# Swaps in an antibody Fv against a cupin barrel protein

The starting design was an antibody Fv set against a Cupin 2 conserved barrel domain protein from the Parcubacteria group. All structures were predicted, and the changes in binding came from a computer model's assessment of those interfaces, not from experiments.

Target: MKNLLPLVPKQIIKEIEYQSDSIISKVLLQSEKLNLTLFAMAAGQEFSPHTTTREVIVHILEGKGDFMLGDVWHKFGPGDYFYMPEKLLHAIKAKSNFKFLLYLY

Starting design: VH: QVQLQQPGTELVNPGASLKMSCKTSGYTFTDSSMHWVKQTPGQGLEWIGAIDPSKGKTSYSQKFKGKATLTTDTSSSTAYMQLSSLTSEDSAVYYCARELNGSFDYWGQGTSVTVSS VL: QIVLTQSPSSLAVSVGEKVTLSCKSSQSLLSSRGPGDSLAWYQQKSGRSPKLLLHWATVKLSGVPDRFTGSGSGTDFTLTISSVKAEDLAVYYCQQGGDETSTFGGGTKLEIK

The two are predicted to dock like this:
């Protein structure tokens, strides 16, 4: 039995909509080895500093965000991607309405 | 459509054991852990334990060690919970719930267990 | 052994009022399997199974009404309903999901005057 991912091409940024003052998620795939989740962050929303117990890849789809990786802040925009190893301290701030794809493995 | 199907009611005698089912459909059974949750009227939700169907690994709340036993049958995509040595304290609704990275995104309708006394 | 303490235990409000529900954890929830804290919020209407509203403390699942928001980090978390509707009559639970075990808060019963 498989996840209910689309069998036809779709525009991934159209699969999720912003809500004001909110962070929205939509799980695209949940399997034993991979979780793929789409996020929409309204401008000004943030994730406070924390660590994850899994390896992470982030792929920026639209808008602008600031990411703290370790102790260093970086600016990211559409098309950018990066990797976070387990236990890396990180934080996220949406500088505009901001969508990204998150791979947990 | 993800579905977790549980029997609606079970009436059982004190001292007996009860094995209840949670039959899944709409996803790959081995891709997510299954959790079990007890709810008594007026006392809220209590986590019982979880089973990872890909590896058979279980974890239990300390309160339910020795009371609950979690198993799966991968060929039928079904999770099971057995409750032993039933007493009136075990009368409750029991839910199965699918894990999403530590949260529970899909729940069964619950099995209402009444232990006659 | 993580204890979640919800307050208030119950409250009654009128339609259109703002509601703030508290969940406090005995231990930090800053480490998780995702981008936020390992805390979730559920709505349970009478006779129904719980419904997941938020995960990772502040992240709404797609399809959850915009009047629901989550906030907080570490040990102190809040669920806010900005303008309550009659259909929001329910018990609200917080839940932590660590690596091996999970716990629920005691719940907050929301009544509509």
């Amino acid at each position: 039995m498989k996840n209910l991912l689309p069998l036809v091409p779709k525009q991934i940024i159209k699969e999720i909509e912003y809500q004001s003052d909110s962070i929205i998620s939509k799980v695209l795939l949940q399997s034993e080895k991979l979780n793929l989740t789409l996020f929409a962050m309204a401008a000004g929303q943030e994730f406070s500093p924390h660590t994850t117990t899994r390896e992470v890849i982030v792929h920026i789809l639209e808008g602008k965000g600031d990411f703290m990786l370790g102790d260093v802040w970086h600016k990211f925009g559409p098309g950018d991607y990066f990797y976070m190893p387990e236990k890396l301290l990180h934080a996220i701030k949406a500088k505009s309405n901001f969508k990204f794809l998150l791979y947990l493995y | 459509q993800v579905q977790l199907q549980q029997p609606g009611t079970e009436l059982v005698n004190p001292g007996a054991s009860l094995k209840m089912s949670c039959k899944t459909s709409g996803y790959t059974f081995t891709d997510s852990s299954m959790h079990w949750v007890k709810q008594t009227p007026g006392q809220g939700l209590e986590w019982i334990g979880a089973i990872d169907p890909s590896k058979g690994k279980t974890s239990y709340s300390q309160k339910f060690k020795g009371k609950a036993t979690l198993t799966t049958d991968t060929s039928s995509s079904t999770a099971y919970m057995q409750l032993s040595s039933l007493t009136s304290e075990d009368s409750a609704v029991y839910y199965c719930a699918r894990e999403l990275n530590g949260s529970f995104d899909y729940w069964g309708q619950g099995t209402s267990v009444t232990v006659s006394s | 052994q993580i204890v979640l303490t919800q307050s208030p235990s119950s409250l009654a409000v009128s339609v259109g009022e703002k509601v703030t529900l508290s969940c406090k954890s005995s231990q930090s929830l800053l480490s998780s399997r995702g981008p936020g804290d390992s805390l979730a919020w559920y709505q349970q209407k009478s006779g129904r199974s719980p419904k997941l509203l938020l995960h990772w403390a502040t992240v709404k699942l797609s399809g959850v009404p915009d009047r629901f928001t989550g906030s907080g980090s570490g040990t102190d978390f809040t669920l806010t309903i900005s303008s309550v509707k009659a259909e929001d009559l329910a018990v609200y639970y917080c839940q932590q999901g660590g690596d091996e075990t999970s716990t629920f808060g005691g719940g907050t019963k929301l009544e509509i005057k």

Numbering runs sequentially along each chain. Binder residues are marked heavy or light, and all others are the target's.

Light CDR-L1 followed the target's H50 to T53 loop through backbone hydrogen bonds, with light P35 against F39, F47 and L102. CDR-L2 paired with the I23 to K26 strand, while light W56 and V59 covered nearby hydrophobic side chains. The heavy chain met V27, S31 and E32.

## Design 1

The swaps were heavy T28->N + S54->L. The CDR-H1 threonine had grazed K2, and the CDR-H2 serine had hydrogen-bonded to E32.

With these swaps, the predicted complex stayed about as strong. The asparagine found no steady partner and the leucine packed against E32, suggesting that the hydrogen bond was replaceable.

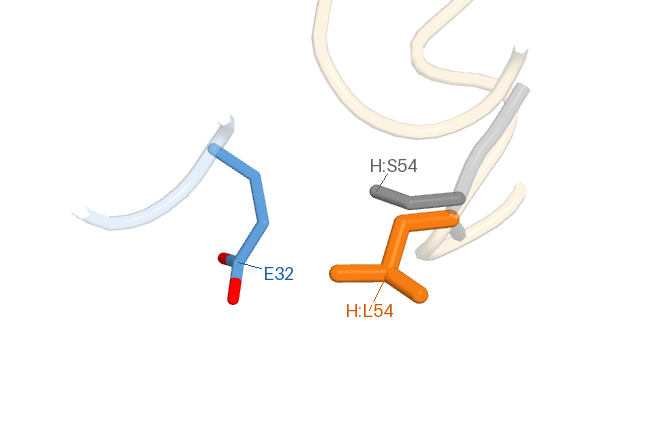
Heavy S54->L beside target E32, with the old side chain gray, the new one orange and the target blue. Here and below, any dashes link polar atoms that lie close in one sampled model; a bond that most other predictions lack is treated as absent in the text.

## Design 2

This design combined heavy G26->T + Y27->L + S54->I + light G36->S. The first two positions had brushed K2, heavy S54 had bonded to E32, and the light G36 backbone to H50.

It was predicted to bind more weakly than the running best. Heavy I54 packed on E32, but light S36 only skimmed H50, and bonds from light S32 to T53 and heavy D31 to E32 disappeared. A loosened CDR-L1 may have contributed.

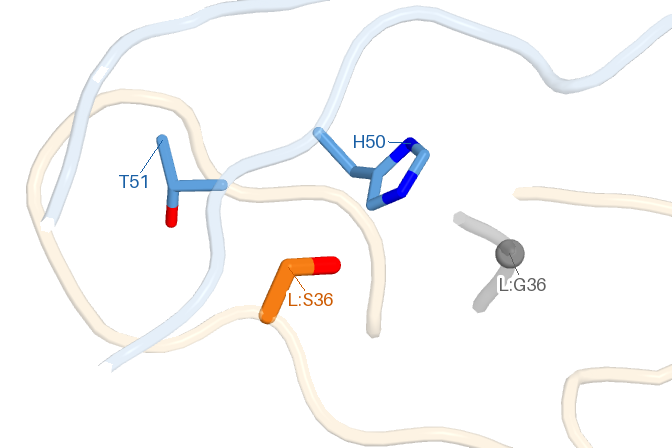
Light G36->S near H50 and T51, with the old binder laid onto the new pose.

## Design 3

Next came heavy Y27->F + light L30->W + S32->T + R33->F. Light L30 had packed on H50 and bonded to T51, and light S32 had bonded along T51 to T53. Heavy Y27 and light R33 had only glancing contacts.

The predicted effect on binding was negative. Light F33 packed on R54, but light W30 hardly reached the target and light T32 held only T53. The bulkier residues probably disturbed the backbone pairing.

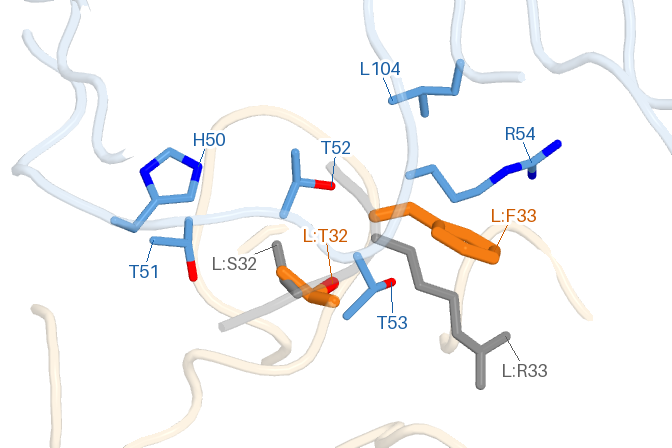
Light S32->T + R33->F beside H50 to R54 and L104.

## Design 4

The swaps were light L30->R + S32->D + V59->I + L61->Y. The first two positions had held the H50 loop. The valine had packed on I23, S25, F39 and F47, and light L61 had grazed the strand.

Predicted binding was far worse than that of the running best. Light I59 kept most of its packing, but light R30 and D32 lost their backbone bonds, and light P35 left F39 and L102. The damage seemed concentrated in CDR-L1.

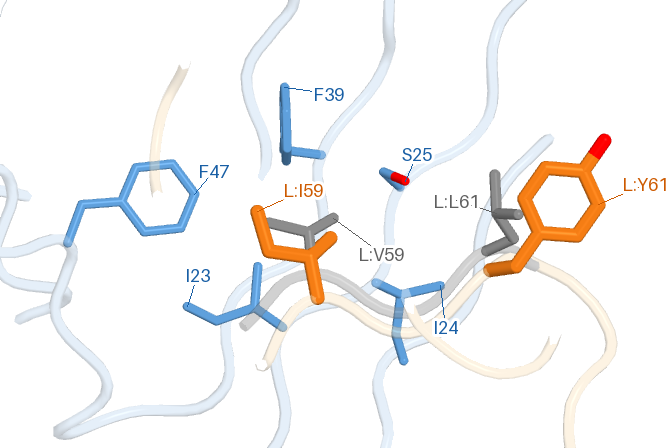
Light V59->I + L61->Y beside I23 to S25, F39 and F47.

## Design 5

This design carried heavy S54->F + L100->W + light G34->R + P35->Y. The heavy residues had contacted E32 and V27 respectively. Both light residues had bonded to H50, and the proline had also packed against hydrophobic side chains.

Owing to these swaps, the modelled complex weakened greatly. No reliable pose emerged, so crowding by the larger side chains remained only a guess.

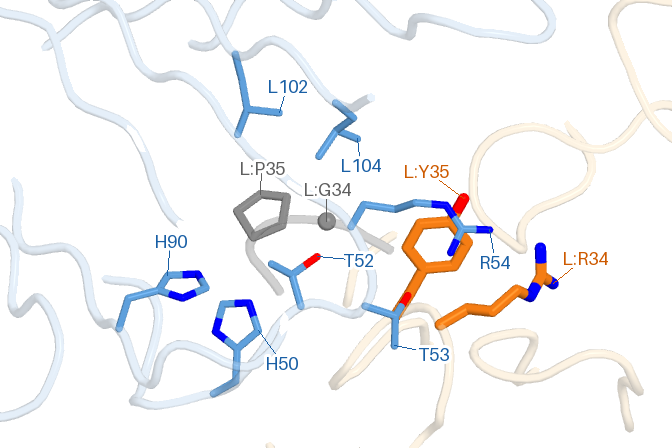
Light G34->R + P35->Y near H50, H90 and L102, with the variant laid onto the earlier pose.

## Design 6

Light P35->Q + G36->L replaced the proline lying on F39, F47 and L102 and the glycine bonded to H50.

This binder was predicted to bind much more weakly than the running best. The pose shifted, and although the leucine packed on F47 and H50, the glutamine made only faint contact. Light S32 lost its bonds to T52 and T53. The proline had probably supplied both loop shape and nonpolar surface.

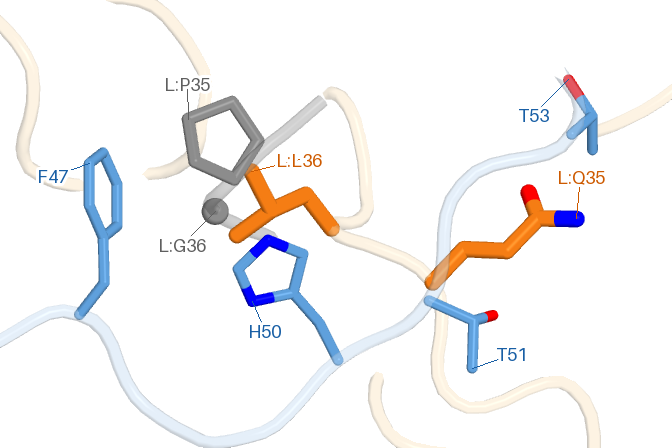
Light P35->Q + G36->L near F47, H50, T51 and T53, with the old binder laid onto the new pose.

## Design 7

The swaps were heavy G26->R + N101->E. The glycine had brushed K2, and the CDR-H3 asparagine had just reached Q30, N35 and L104.

The predicted effect was positive, and this became the running best. The longer glutamate hydrogen-bonded to Q30, packed on N35 and L104, and formed a salt bridge with R54. It was the likelier contributor, since heavy R26 had no steady contact.

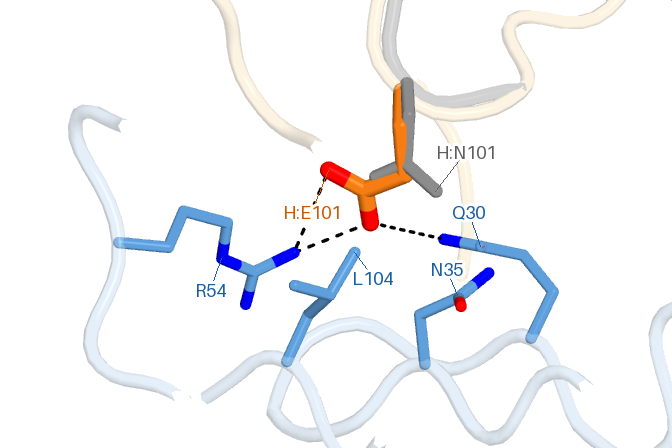
Heavy N101->E among Q30, N35, R54 and L104.

## Design 8

Light K60->S + S62->D changed two residues paired with the target strand. The lysine had also bonded to Q19 and S22 and packed on I24, and the serine had packed on K26.

Predicted binding was on par with the running best. The lysine's extra contacts vanished, but both positions kept their backbone pairing, which apparently mattered more.

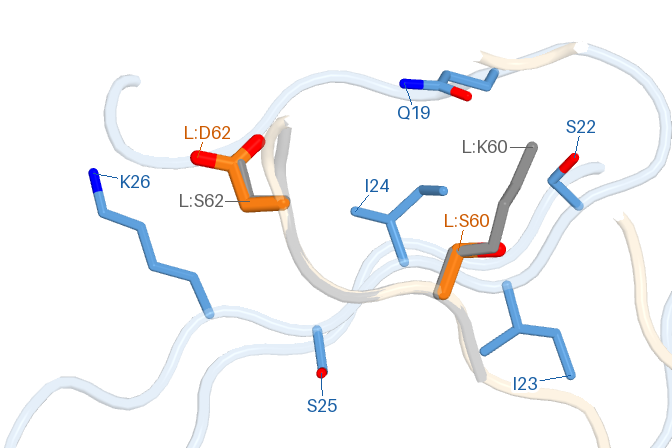
Light K60->S + S62->D beside Q19 and S22 to K26.

## Design 9

The swaps were light S32->G + A57->G. The serine had bonded through its backbone along T51 to T53, while the alanine had no steady contact.

Owing to this pair, the predicted complex strengthened, and it became the running best. Light G32 held T52 and T53, light R33 gained a bond to T52, and light W56 exchanged L104 for T37. Glycine's flexibility may have let the loops settle, but with contacts both gained and lost, the cause was unclear.

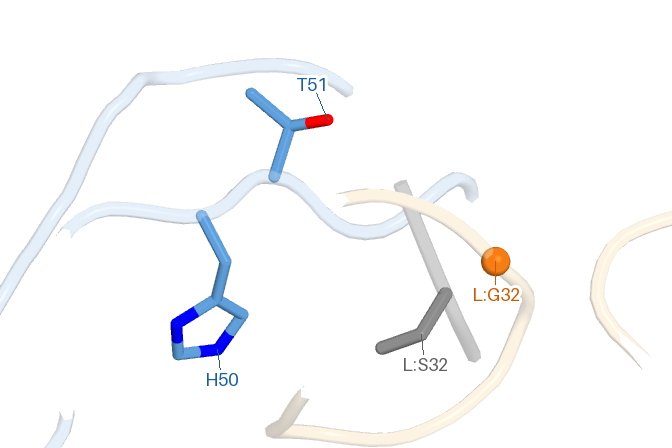
Light S32->G near H50 and T51.

## Design 10

Light S31->P + V59->T replaced a serine grazing T51 and a valine packed on I23 to S25, F39 and F47.

This design was predicted to bind more weakly than the running best. The threonine lost both phenylalanines, plausibly because its hydroxyl suited them poorly. The proline may also have strained CDR-L1, where bonds to T51 and T52 were lost.

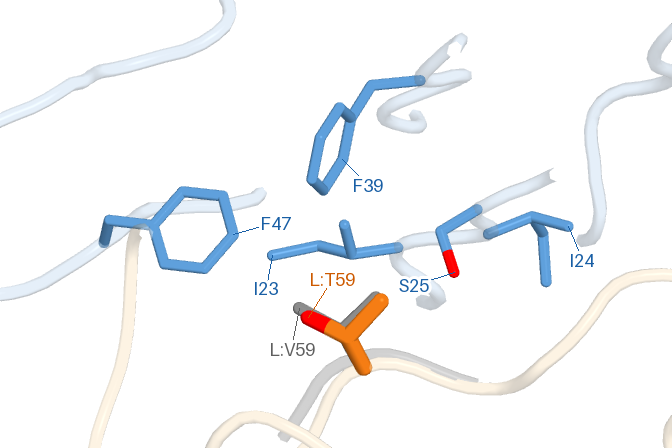
Light V59->T beside I23 to S25, F39 and F47.

## Design 11

This design combined heavy D31->S + light L30->I + G36->F + S62->V. The aspartate had bonded to the backbone of E32, close to its like charge. Light L30 and G36 had contacted H50, and light S62 had packed on K26.

The predicted effect was positive, and all four were carried forward. Light F36 packed on F39, F47, I92 and L102 while retaining the H50 bond. Light V62 added I16, light I30 bonded to H50 and T51, and heavy S31 removed the charge repulsion. Filling the hydrophobic site probably helped, though no swap was isolated.

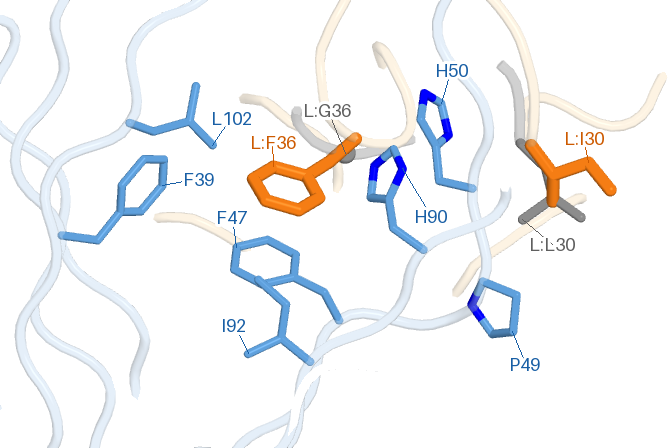
Light G36->F + L30->I near F39, F47, H50, I92 and L102.

## Design 12

The swaps were light R33->T + G34->T. Both backbones had bonded to T52, the glycine also to H50, and the arginine had sat near the similarly charged R54.

Predicted binding matched the running best. Light T34 kept both bonds and light T33 bonded to R54 instead. Removing the like charge brought no evident benefit.

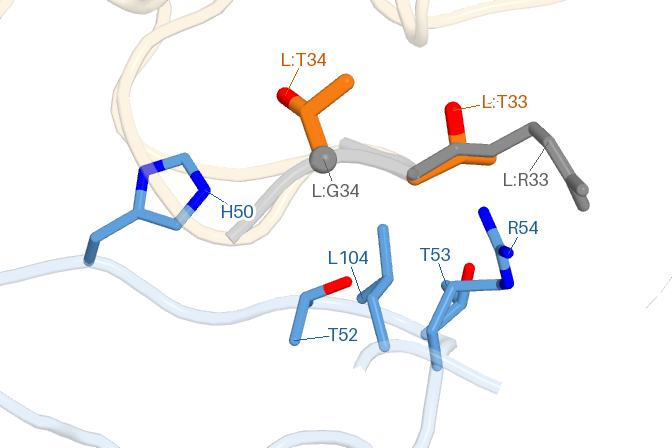
Light R33->T + G34->T beside H50, T52 to R54 and L104.

## Design 13

Light G34->H + P35->L replaced the same glycine and the proline, which by now bonded to H90 and packed on L102 and L104.

With this pair, the modelled complex weakened. The histidine kept the backbone bonds, and the leucine packed on H90 and L102. However, light G32 lost T51 and T52, and heavy E101 its bond to Q30, suggesting a disturbance beyond the swapped positions.

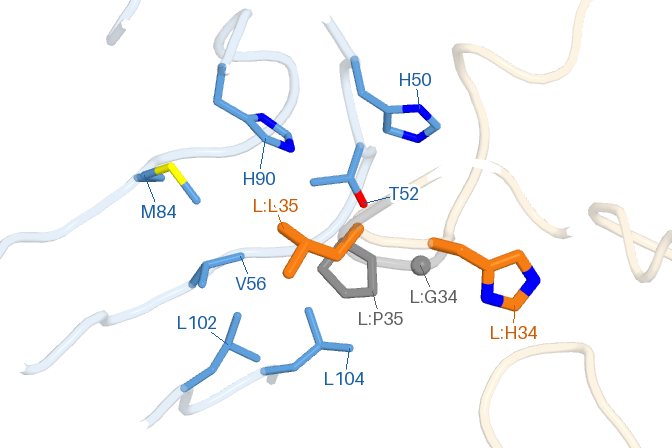
Light G34->H + P35->L near H50, T52, H90, L102 and L104.

## Design 14

The swaps were heavy E101->Q + light I30->F. The glutamate had bridged to R54 and bonded to Q30, and the isoleucine backbone had held H50 and T51.

This binder was predicted to bind about as strongly as the running best. The phenylalanine preserved both bonds. The glutamine hydrogen-bonded to Q30 and R54 and still packed on N35 and L104, so reach and polarity seemed more important than charge.

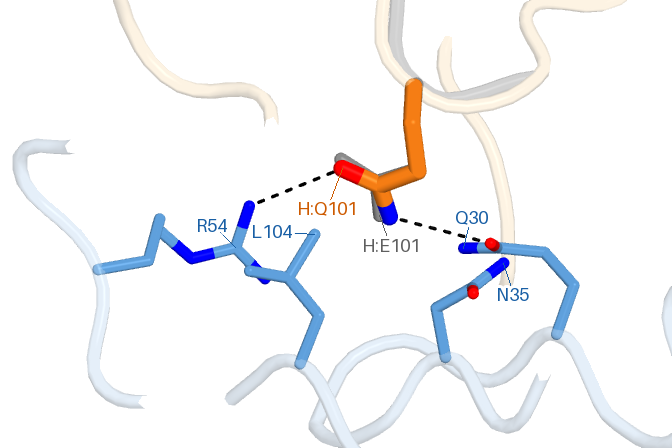
Heavy E101->Q among Q30, N35, R54 and L104.

## Design 15

Heavy S31->A + S54->P replaced serines that had packed on target S31 and grazed E32, respectively.

The predicted effect was neutral. The alanine kept its contact, the proline packed on E32, and heavy T30 gained a bond to E32. This edge appeared tolerant.

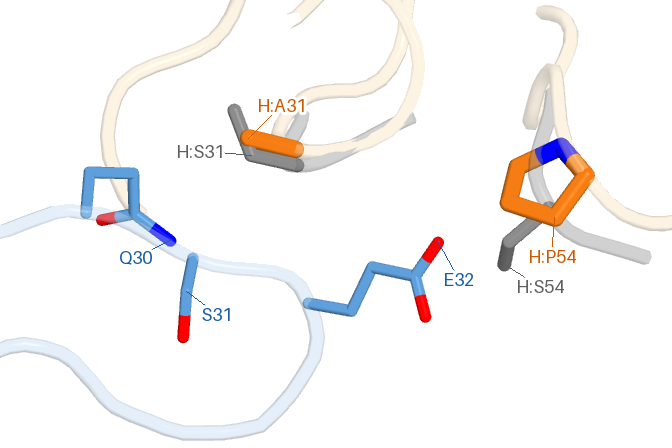
Heavy S31->A + S54->P beside target Q30, S31 and E32.

## Design 16

This design carried heavy T30->N + light P35->M + W56->H + K60->Y. The threonine had brushed E32, the proline had packed on L102 and L104, the tryptophan on T37 and F39, and the lysine had paired with the strand.

Predicted binding fell far below the running best. No trustworthy pose remained to explain why, although losing two hydrophobic rings together was a plausible cause.

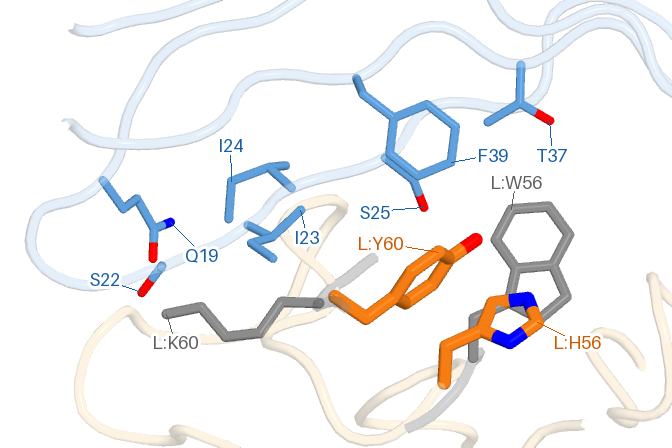
Light W56->H + K60->Y near Q19, S22 to S25, T37 and F39, with the variant laid onto the earlier pose.

## Design 17

The swaps were light R33->K + P35->L. The arginine had bonded to T52, and the proline had contacted H90, L102 and L104.

Owing to these swaps, the predicted complex weakened. The lysine kept T52, and the leucine packed on target V56, H90 and L102. Light F36 lost L102 and light W56 lost T37, so the leucine may have displaced its neighbours.

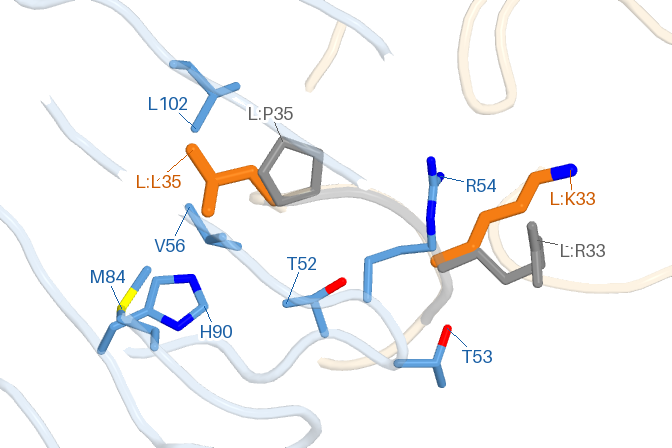
Light R33->K + P35->L near target T52 to R54, V56, H90 and L102.

## Design 18

Light W56->I + V59->M replaced the tryptophan on T37 and F39 and the valine between the strand and the two phenylalanines.

This design was predicted to bind far more weakly than the running best. The isoleucine kept only F39, the methionine lost I24, and heavy E101 lost Q30 and L104. Hydrophobicity alone seemed insufficient without the original shapes.

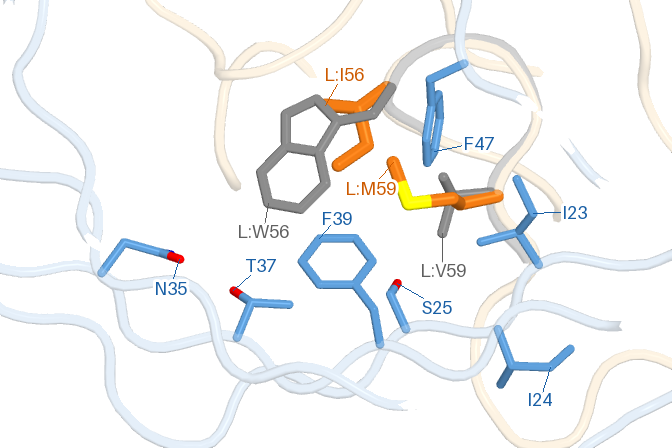
Light W56->I + V59->M beside I23 to S25, N35, T37, F39 and F47.

## The best design and what the target wants

Design 11 was the best overall, with a confidently modelled interface and far better predicted binding than the start. It carried heavy G26->R + D31->S + N101->E and light L30->I + S32->G + G36->F + A57->G + S62->V.

Final design: VH: QVQLQQPGTELVNPGASLKMSCKTSRYTFTSSSMHWVKQTPGQGLEWIGAIDPSKGKTSYSQKFKGKATLTTDTSSSTAYMQLSSLTSEDSAVYYCARELEGSFDYWGQGTSVTVSS VL: QIVLTQSPSSLAVSVGEKVTLSCKSSQSLISGRGPFDSLAWYQQKSGRSPKLLLHWGTVKLVGVPDRFTGSGSGTDFTLTISSVKAEDLAVYYCQQGGDETSTFGGGTKLEIK

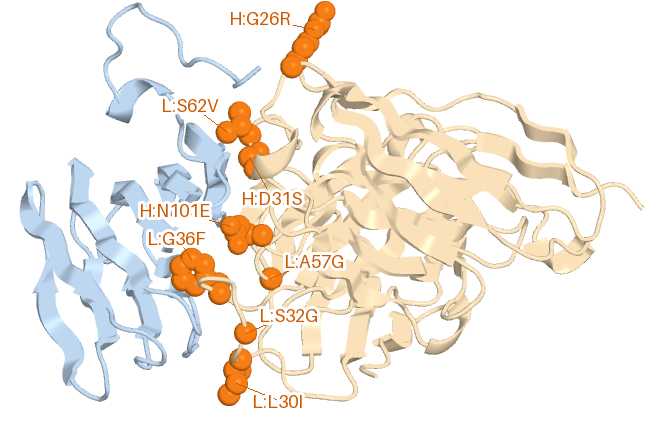
The final complex, with the target pale blue, the binder pale orange and changed side chains as orange spheres.

The predictions favored hydrophobic cover for F39, F47, I92 and L102, supplied by phenylalanine at light 36 alongside light P35, W56 and V59. Every design replacing one of those last three fared worse, although always with other swaps present.

They also favored backbone pairing, from CDR-L1 to H50 through T53 and from light 60 and 62 to the I23 to S25 strand. Glycine suited light 32, while light 33, 60 and 62 accepted varied side chains. Heavy 101 was best served by a long polar residue, glutamate or glutamine, reaching Q30 and R54. Heavy 31 and 54 were tolerant.

The changes to avoid were those that loosened the CDR-L1 backbone bonds, removed its proline, put a polar group against the phenylalanines or shrank light W56.